The target is a RimJ/RimL family protein N-acetyltransferase from Rhizobium rhizoryzae. Its site spans a helical surface rich in hydrophobic side chains, a neighbouring patch of strands and the loops around them. The binder is a 72-residue minibinder.

Target sequence: MSMIAEPEVFRFLAGRPLNEKEAWSRLLMYMGHWSAYGYGFFAVFDRATGDYLGETGLAQFRRGIGSAFDDLDEAGWVFTRRAHGRGIAYEAASAVHVWYEQRWPKPTYCLVPAENPPSFRLADKLGYRKREDIQVMDDVTLMERDHS

Starting design: MEYPPKVIKKAQKILEAQKKVAKERGIDLSNISVEEFVEIGFNLFKDKIKSPEEFGAFRASLQLAKQLLKEQ

Predicted starting complex, target first:
């Protein structure tokens, strides 16, 4: 597993330590999703140093977007600054999408905050296109990817 | 996809600790739920996780440990 870049940090890992409740809930959600669905988020590591660089994957978040999207999985990515300038986000996310669509050949979506140009660029590289005709929540753009 | 050697080593340590706890408690690891596996692992290691990066690495090692258990 491998990793990605500043200024391409799309959703930073929180800088503070998680409290016990946050850590328990997140751990169970990640591990539970893998157990229940057979897919989820992958940890990404630096090949040379072994450092954790972030995570990317696809999961069912139950956002309630509407019938066209309720059965689709949401792609996401969060990376550290250590991934800067190395093309790792695209490498990792692309590999994960290939892995996912070989198993579940269906469209996916992502939600990108309006003030996050690096996430838009990554999503675009991955084949996502904006669905500006669909309003999910304030300051968030829905983007959709066909599985082909 | 591949795992760094230190993640694999940590996963093996986690699995060994899980086996010891399971033996002490009479738990059948071959049928352990994901919730119970996570509970044991989290409780053994939660005091050693100091940052989001350490949490993410721990999650990866715990997940690999569960995969290794299934392969045994």

At the start, the binder's helices 2 and 3 cover the target's W24, L27 and M31, while its N-terminal loop and helix 1 reach the target's F45 and G50. All structures and binding effects here are computed rather than measured, and they may be mistaken. Each design makes a few changes to the working design, the best one so far.

Making E2Y, F55L and G56D in the binder is expected to lower affinity for the target sharply. No reliable bound structure emerges. Binder E2, in the N-terminal loop, has no steady partner, while in helix 3, F55 lies against target L18, A23, R26 and L27, and G56 grazes target Y52. Any of the three changes could be responsible.

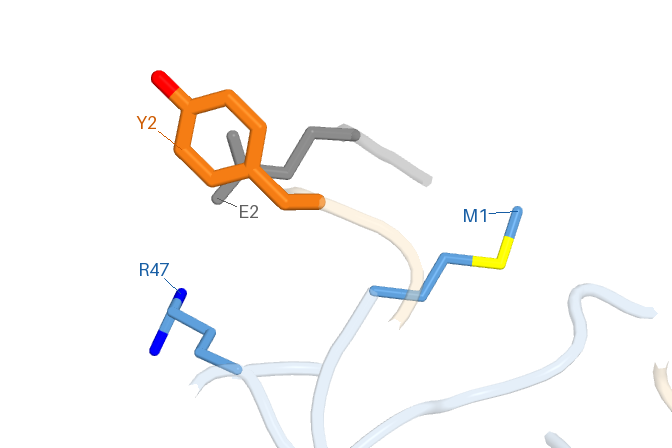
E2Y near target M1 and R47, overlaid on the earlier pose, with the old side chain gray, the new one orange and target residues blue. Dashes in these pictures mark polar contacts in a single prediction; some don't hold up in repeat predictions, and the text doesn't count them.

For K6H with V34R, the predicted verdict is a large loss. In helix 1, H6 trades a salt bridge with target D51 for a hydrogen bond to the target's G50 backbone. In helix 2, R34 keeps target M31 and G32 but loses S35, and binder Q63 leaves target W34. Both the missing ion pair and a charge beside methionine may be costly.

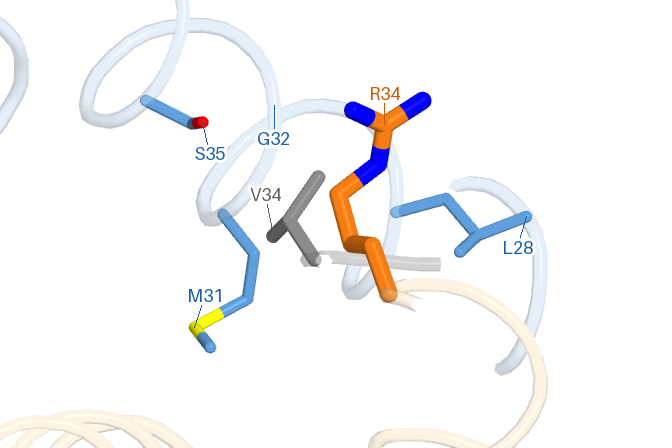
V34R with target L28, M31, G32 and S35.

Applied together, E39R, P52V and A57M are predicted to benefit binding. In helix 2, R39 rests on target W24 as the glutamate did. In helix 3, V52 keeps target L13 but releases G15 and R16, while M57 packs against target F45, which alanine only brushed. Binder F55 also gains target Y30. Better hydrophobic coverage may help, though no change is tested alone. This becomes the working design.

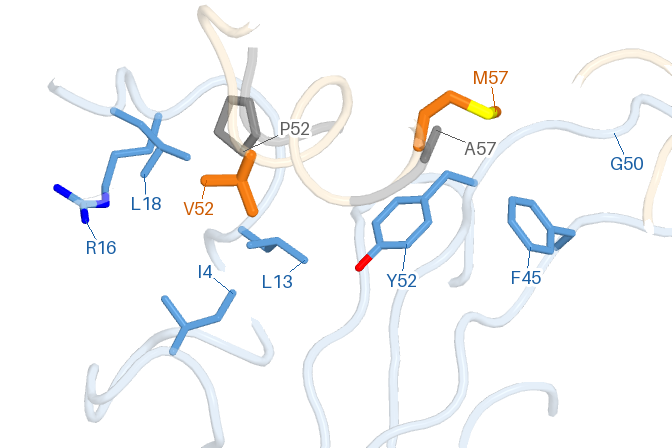
P52V and A57M with target L13, R16, L18, F45 and Y52.

The modelled consequence of K50R, E53V and F58Q is much weaker binding, without a dependable pose. Binder K50, in the loop before helix 3, skims target P17 and L18; in the helix, E53 meets target T80 and F58 meets target L27. Replacing a ring with a polar amide beside leucine is one plausible cost.

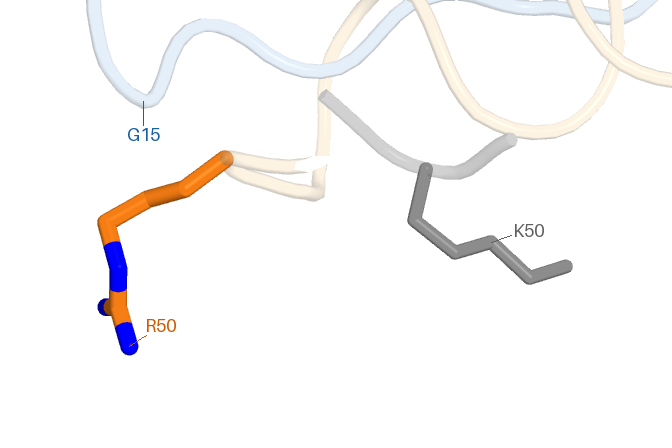
K50R near target G15, overlaid on the earlier pose.

Incorporating K6Q and E35D is predicted to reduce affinity. Binder Q6 hydrogen-bonds to the backbone of target T49 and G50 but loses the salt bridge to D51. In helix 2, the shorter D35 hardly reaches target L28. Both designs that remove K6 fall behind, suggesting that backbone hydrogen bonds do not replace its charge.

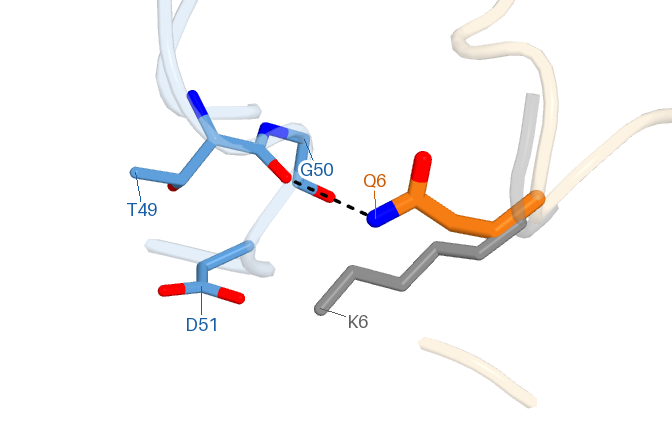
K6Q with target T49, G50 and D51.

F42Q and E53I are expected to lower affinity greatly, and the binder finds no convincing placement. Its F42, in helix 2, spans target E20, A23, W24 and L27, a broad surface that glutamine would probably cover poorly. Losing binder E53, beside target T80, may also contribute.

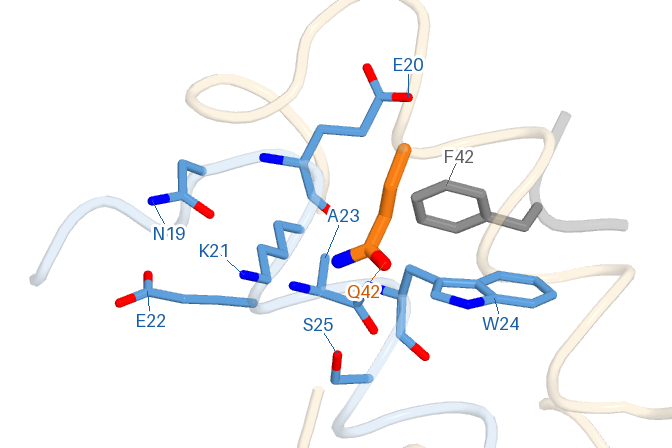
F42Q near target E20, A23 and W24, overlaid on the earlier pose.

For E54Q, F55L and Q63S, the computed verdict is a heavy loss, with the pose unresolved. All lie in helix 3: E54 has no lasting contact, F55 fits among target L18, A23, R26, L27 and Y30, and Q63 reaches target M31 and W34. Two contacting side chains shrink at once, so their effects cannot be separated.

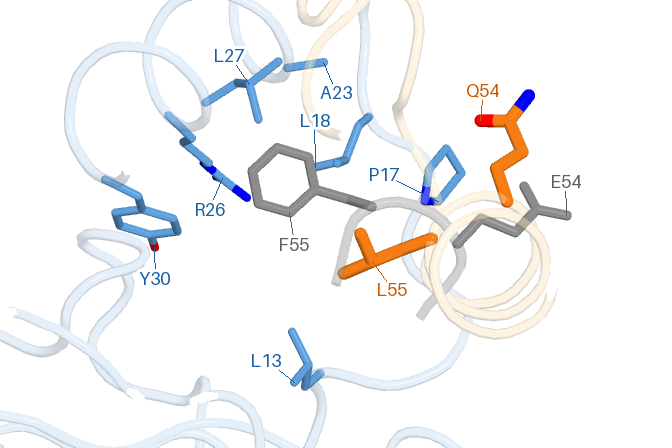
F55L and E54Q near target L18, R26, L27 and Y30, overlaid on the earlier pose.

Applied to the binder, V38T and F55L are predicted to benefit binding. In helix 2, T38, similar in shape to valine, retains target W24, L27, L28 and M31. L55 keeps target L18, R26 and L27 but gives up A23 and Y30. Binder V52 and E53 gain backbone hydrogen bonds with target A14, and E53 shifts from target T80 to Y52, while binder E35 loses its packing on target L28.

The smaller leucine may let helix 3 settle closer, but the two earlier designs containing F55L fared badly, so its effect depends on the accompanying changes. Both V38T and F55L enter the working design.

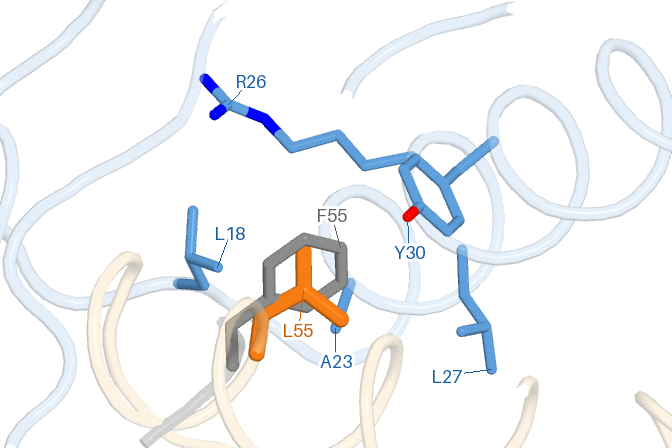
F55L with target L18, A23, R26, L27 and Y30.

The predicted consequence of R39F, K50V and M57L is greatly weakened binding, with no trustworthy complex. Binder R39 covers target W24, K50 now makes a backbone hydrogen bond with target L18, and M57 touches target F45. Branched replacements might distort the loop or fit F45 less well than flexible methionine.

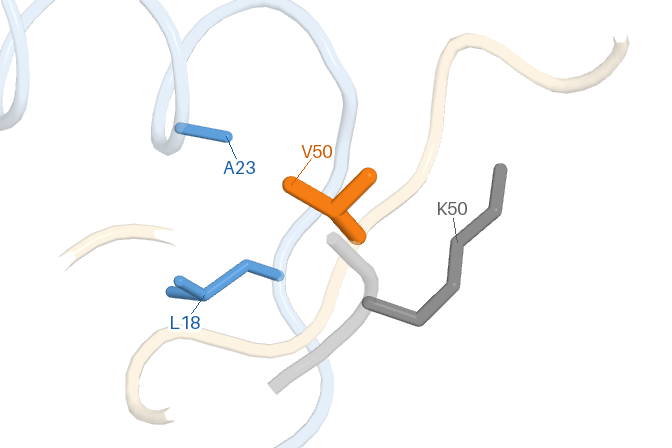
K50V near target L18 and A23, overlaid on the earlier pose.

Incorporating R39D, K46R and F58L is expected to cut affinity steeply, leaving the placement uncertain. Binder K46, just after helix 2, forms a salt bridge with target E20, which arginine could in principle retain. The shorter side chains at 39 and 58 may cover target W24 and L27 less well.

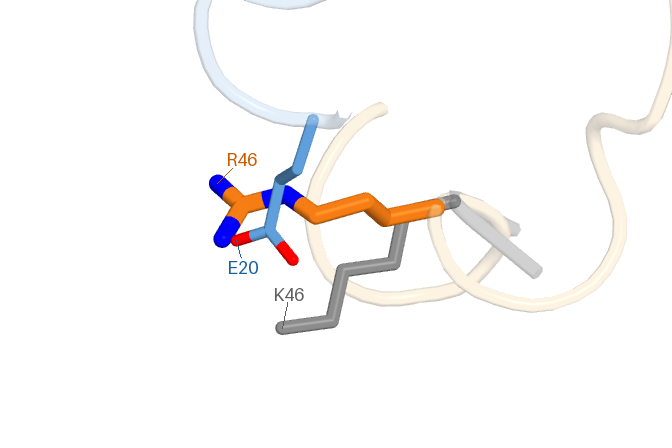
K46R near target E20, overlaid on the earlier pose.

E35A and S51P are expected to lower affinity severely, and no clear pose results. Binder E35 only grazes target W24 and L28, while S51, just before helix 3, meets target G15. Proline restricts the backbone and lacks an amide hydrogen, so it could disturb this turn.

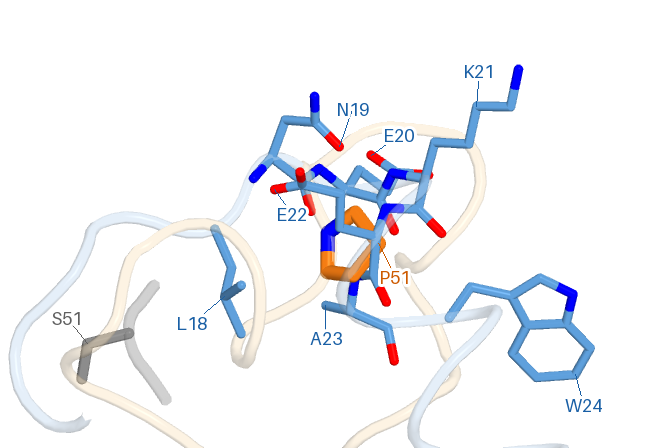
S51P with target residues L18 through W24, overlaid on the earlier pose.

For E53A, F58S and Q63S, the modelled verdict is a large loss, without a reliable complex. Binder E53 now touches target A14 and Y52 and forms a salt bridge with R82, which alanine cannot make. The serines probably also shorten helix 3's reach toward target L27 and M31.

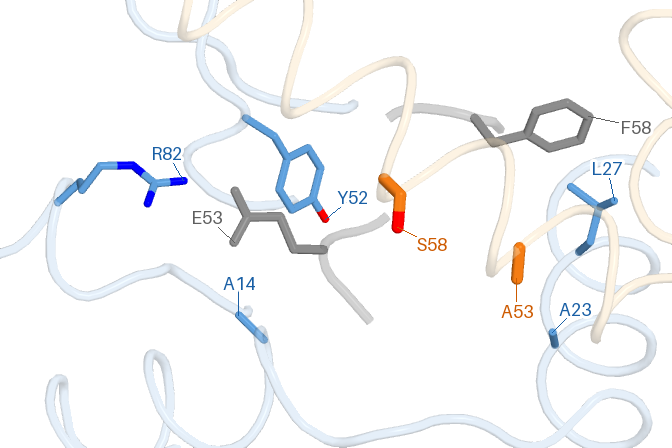
E53A and F58S near target A14, L27, Y52 and R82, overlaid on the earlier pose.

Together, V34E, F42I and K46N are predicted to be highly detrimental to binding. The pose is uncertain, but the chemistry suggests several costs: a charge replaces the valine against target M31 and S35, the ring against target W24 disappears, and the positive partner for target E20 is gone.

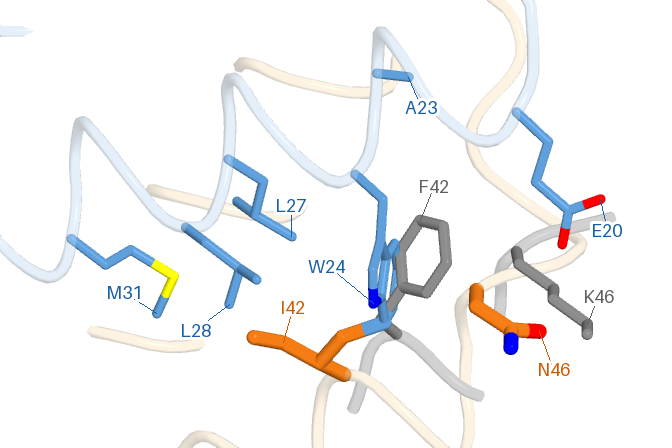
F42I and K46N with target E20, A23, W24 and L27.

The computed consequence of V34L, S51D and V52D is roughly preserved binding. Binder L34 keeps target M31, and D51 touches target G15 and R16. D52 hydrogen-bonds to the backbone of those two residues but loses target A14 and L18. Binder E53 also leaves target A14, regaining T80, and L55 loses target L27. New polar contacts may offset the lost ones. The working design stays as it is.

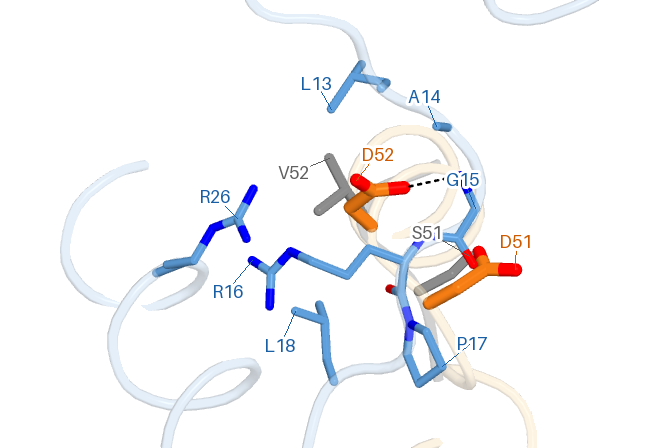
V52D and S51D with target L13, A14, G15, R16 and L18.

Incorporating P4A and V52P is predicted to leave affinity about the same. In the N-terminal loop, A4 keeps target F45 but loses G50. The restored P52 touches target L13 and L18, but the backbone hydrogen bonds from binder positions 52 and 53 vanish. Binder M1 and E35 pick up target W99 and L28, respectively. Valine at 52 thus seems dispensable, though neither change is carried forward.

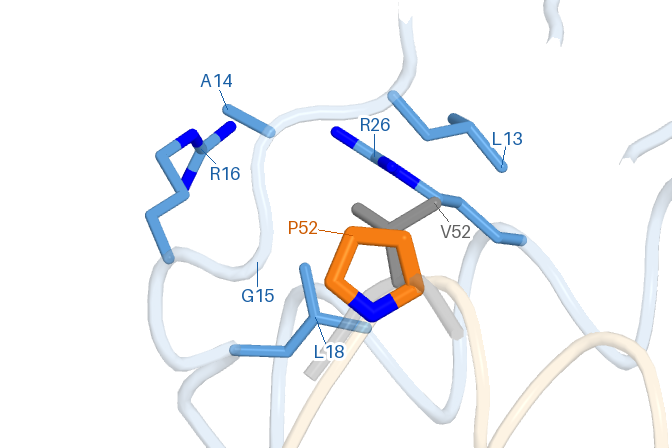
V52P with target L13, A14, G15, R16 and L18.

F42R, K46Y and G56W are expected to lower affinity drastically, with no credible pose. They put a charge in place of the ring on target W24 and L27, remove the salt bridge to target E20, and add bulk where binder G56 sits near target Y52, possibly with little room.

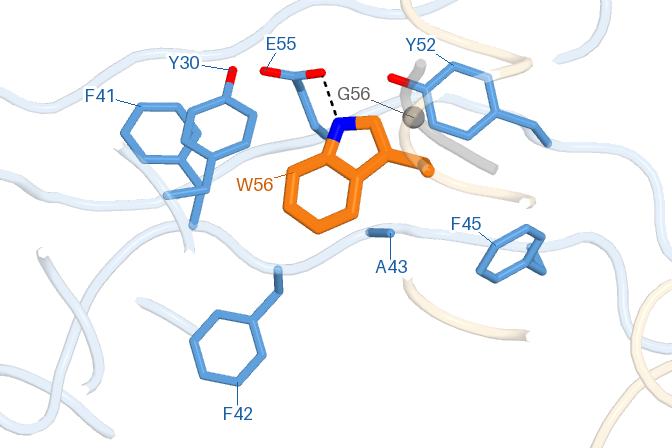
G56W with target Y30, F45, Y52 and E55.

For R39K with F42M, the predicted verdict is a major loss. Binder K39 still meets target W24, and M42 retains target A23, W24 and L27, losing only E20. So similar a set of contacts hardly explains the drop. Perhaps the flat guanidinium and phenyl groups fit around tryptophan better than flexible chains do.

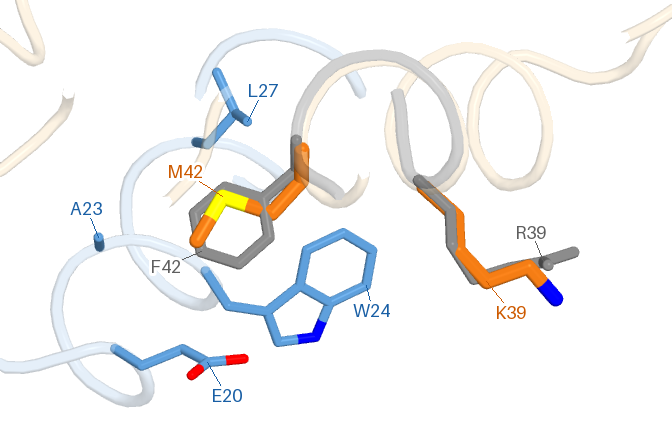
F42M and R39K with target E20, A23, W24 and L27.

Applied to the loop before helix 3, I49M and S51T are predicted to be very detrimental, and the pose becomes unreliable. Binder I49 only brushes target L18 and A23, and S51 touches target G15. These light contacts do not account for the result; the loop's own shape may matter.

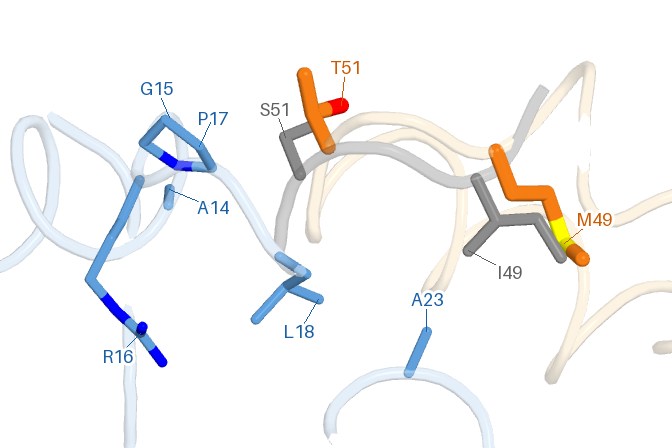
S51T and I49M near target G15, P17, L18 and A23, overlaid on the earlier pose.

The expected consequence of R39L, E53R and G56D is far weaker binding, with no dependable placement. Leucine replaces the arginine on target W24, binder R53 would put a positive charge where glutamate paired with target R82, and D56 may crowd target Y52.

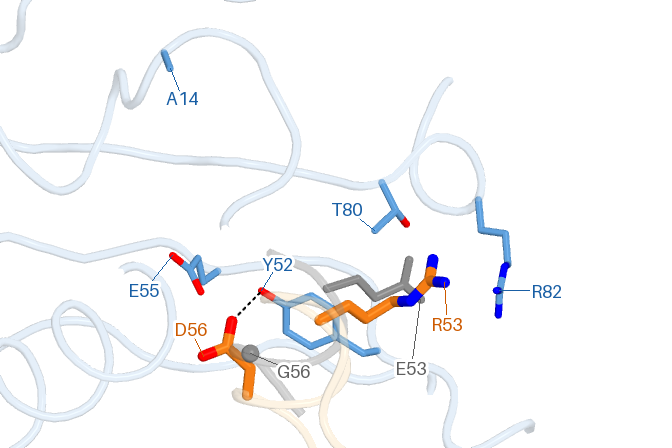
E53R and G56D with target A14, Y52, E55, T80 and R82.

The best design overall carries V38T, E39R, P52V, F55L and A57M. It is predicted to bind far better than the start, with a confidently modelled interface.

Final design: MEYPPKVIKKAQKILEAQKKVAKERGIDLSNISVEEFTRIGFNLFKDKIKSVEELGMFRASLQLAKQLLKEQ

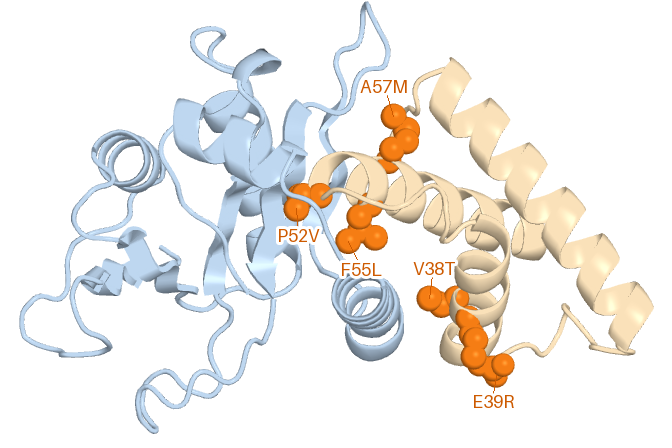
The final complex, target pale blue and binder pale orange, with side chains that differ from the start as orange spheres.

The predictions favor a binder that covers the target's W24, L27 and M31 with closely fitting side chains: phenylalanine at binder positions 42 and 58, threonine at 38, arginine at 39, leucine at 55 and 62, and valine or leucine at 34. The target's F45 is covered by binder P4, V7, M57 and A60. Around these patches, the favored design pairs binder E2, K6, K46, E53 and R59 with target R47, D51, E20, R82 and E55, respectively. Position 52 is more forgiving, accepting valine, proline or aspartate.

The predictions disfavor replacing binder F42 or F58, removing the charges at 6, 46 or 53, putting a charge at 34, or giving G56 a bulky or acidic side chain. Even conservative changes in the loop from 46 to 51 deserve caution, although aspartate is tolerated at 51. Because every design combines changes, these preferences are inferences, strongest where different replacements at one position repeatedly point the same way.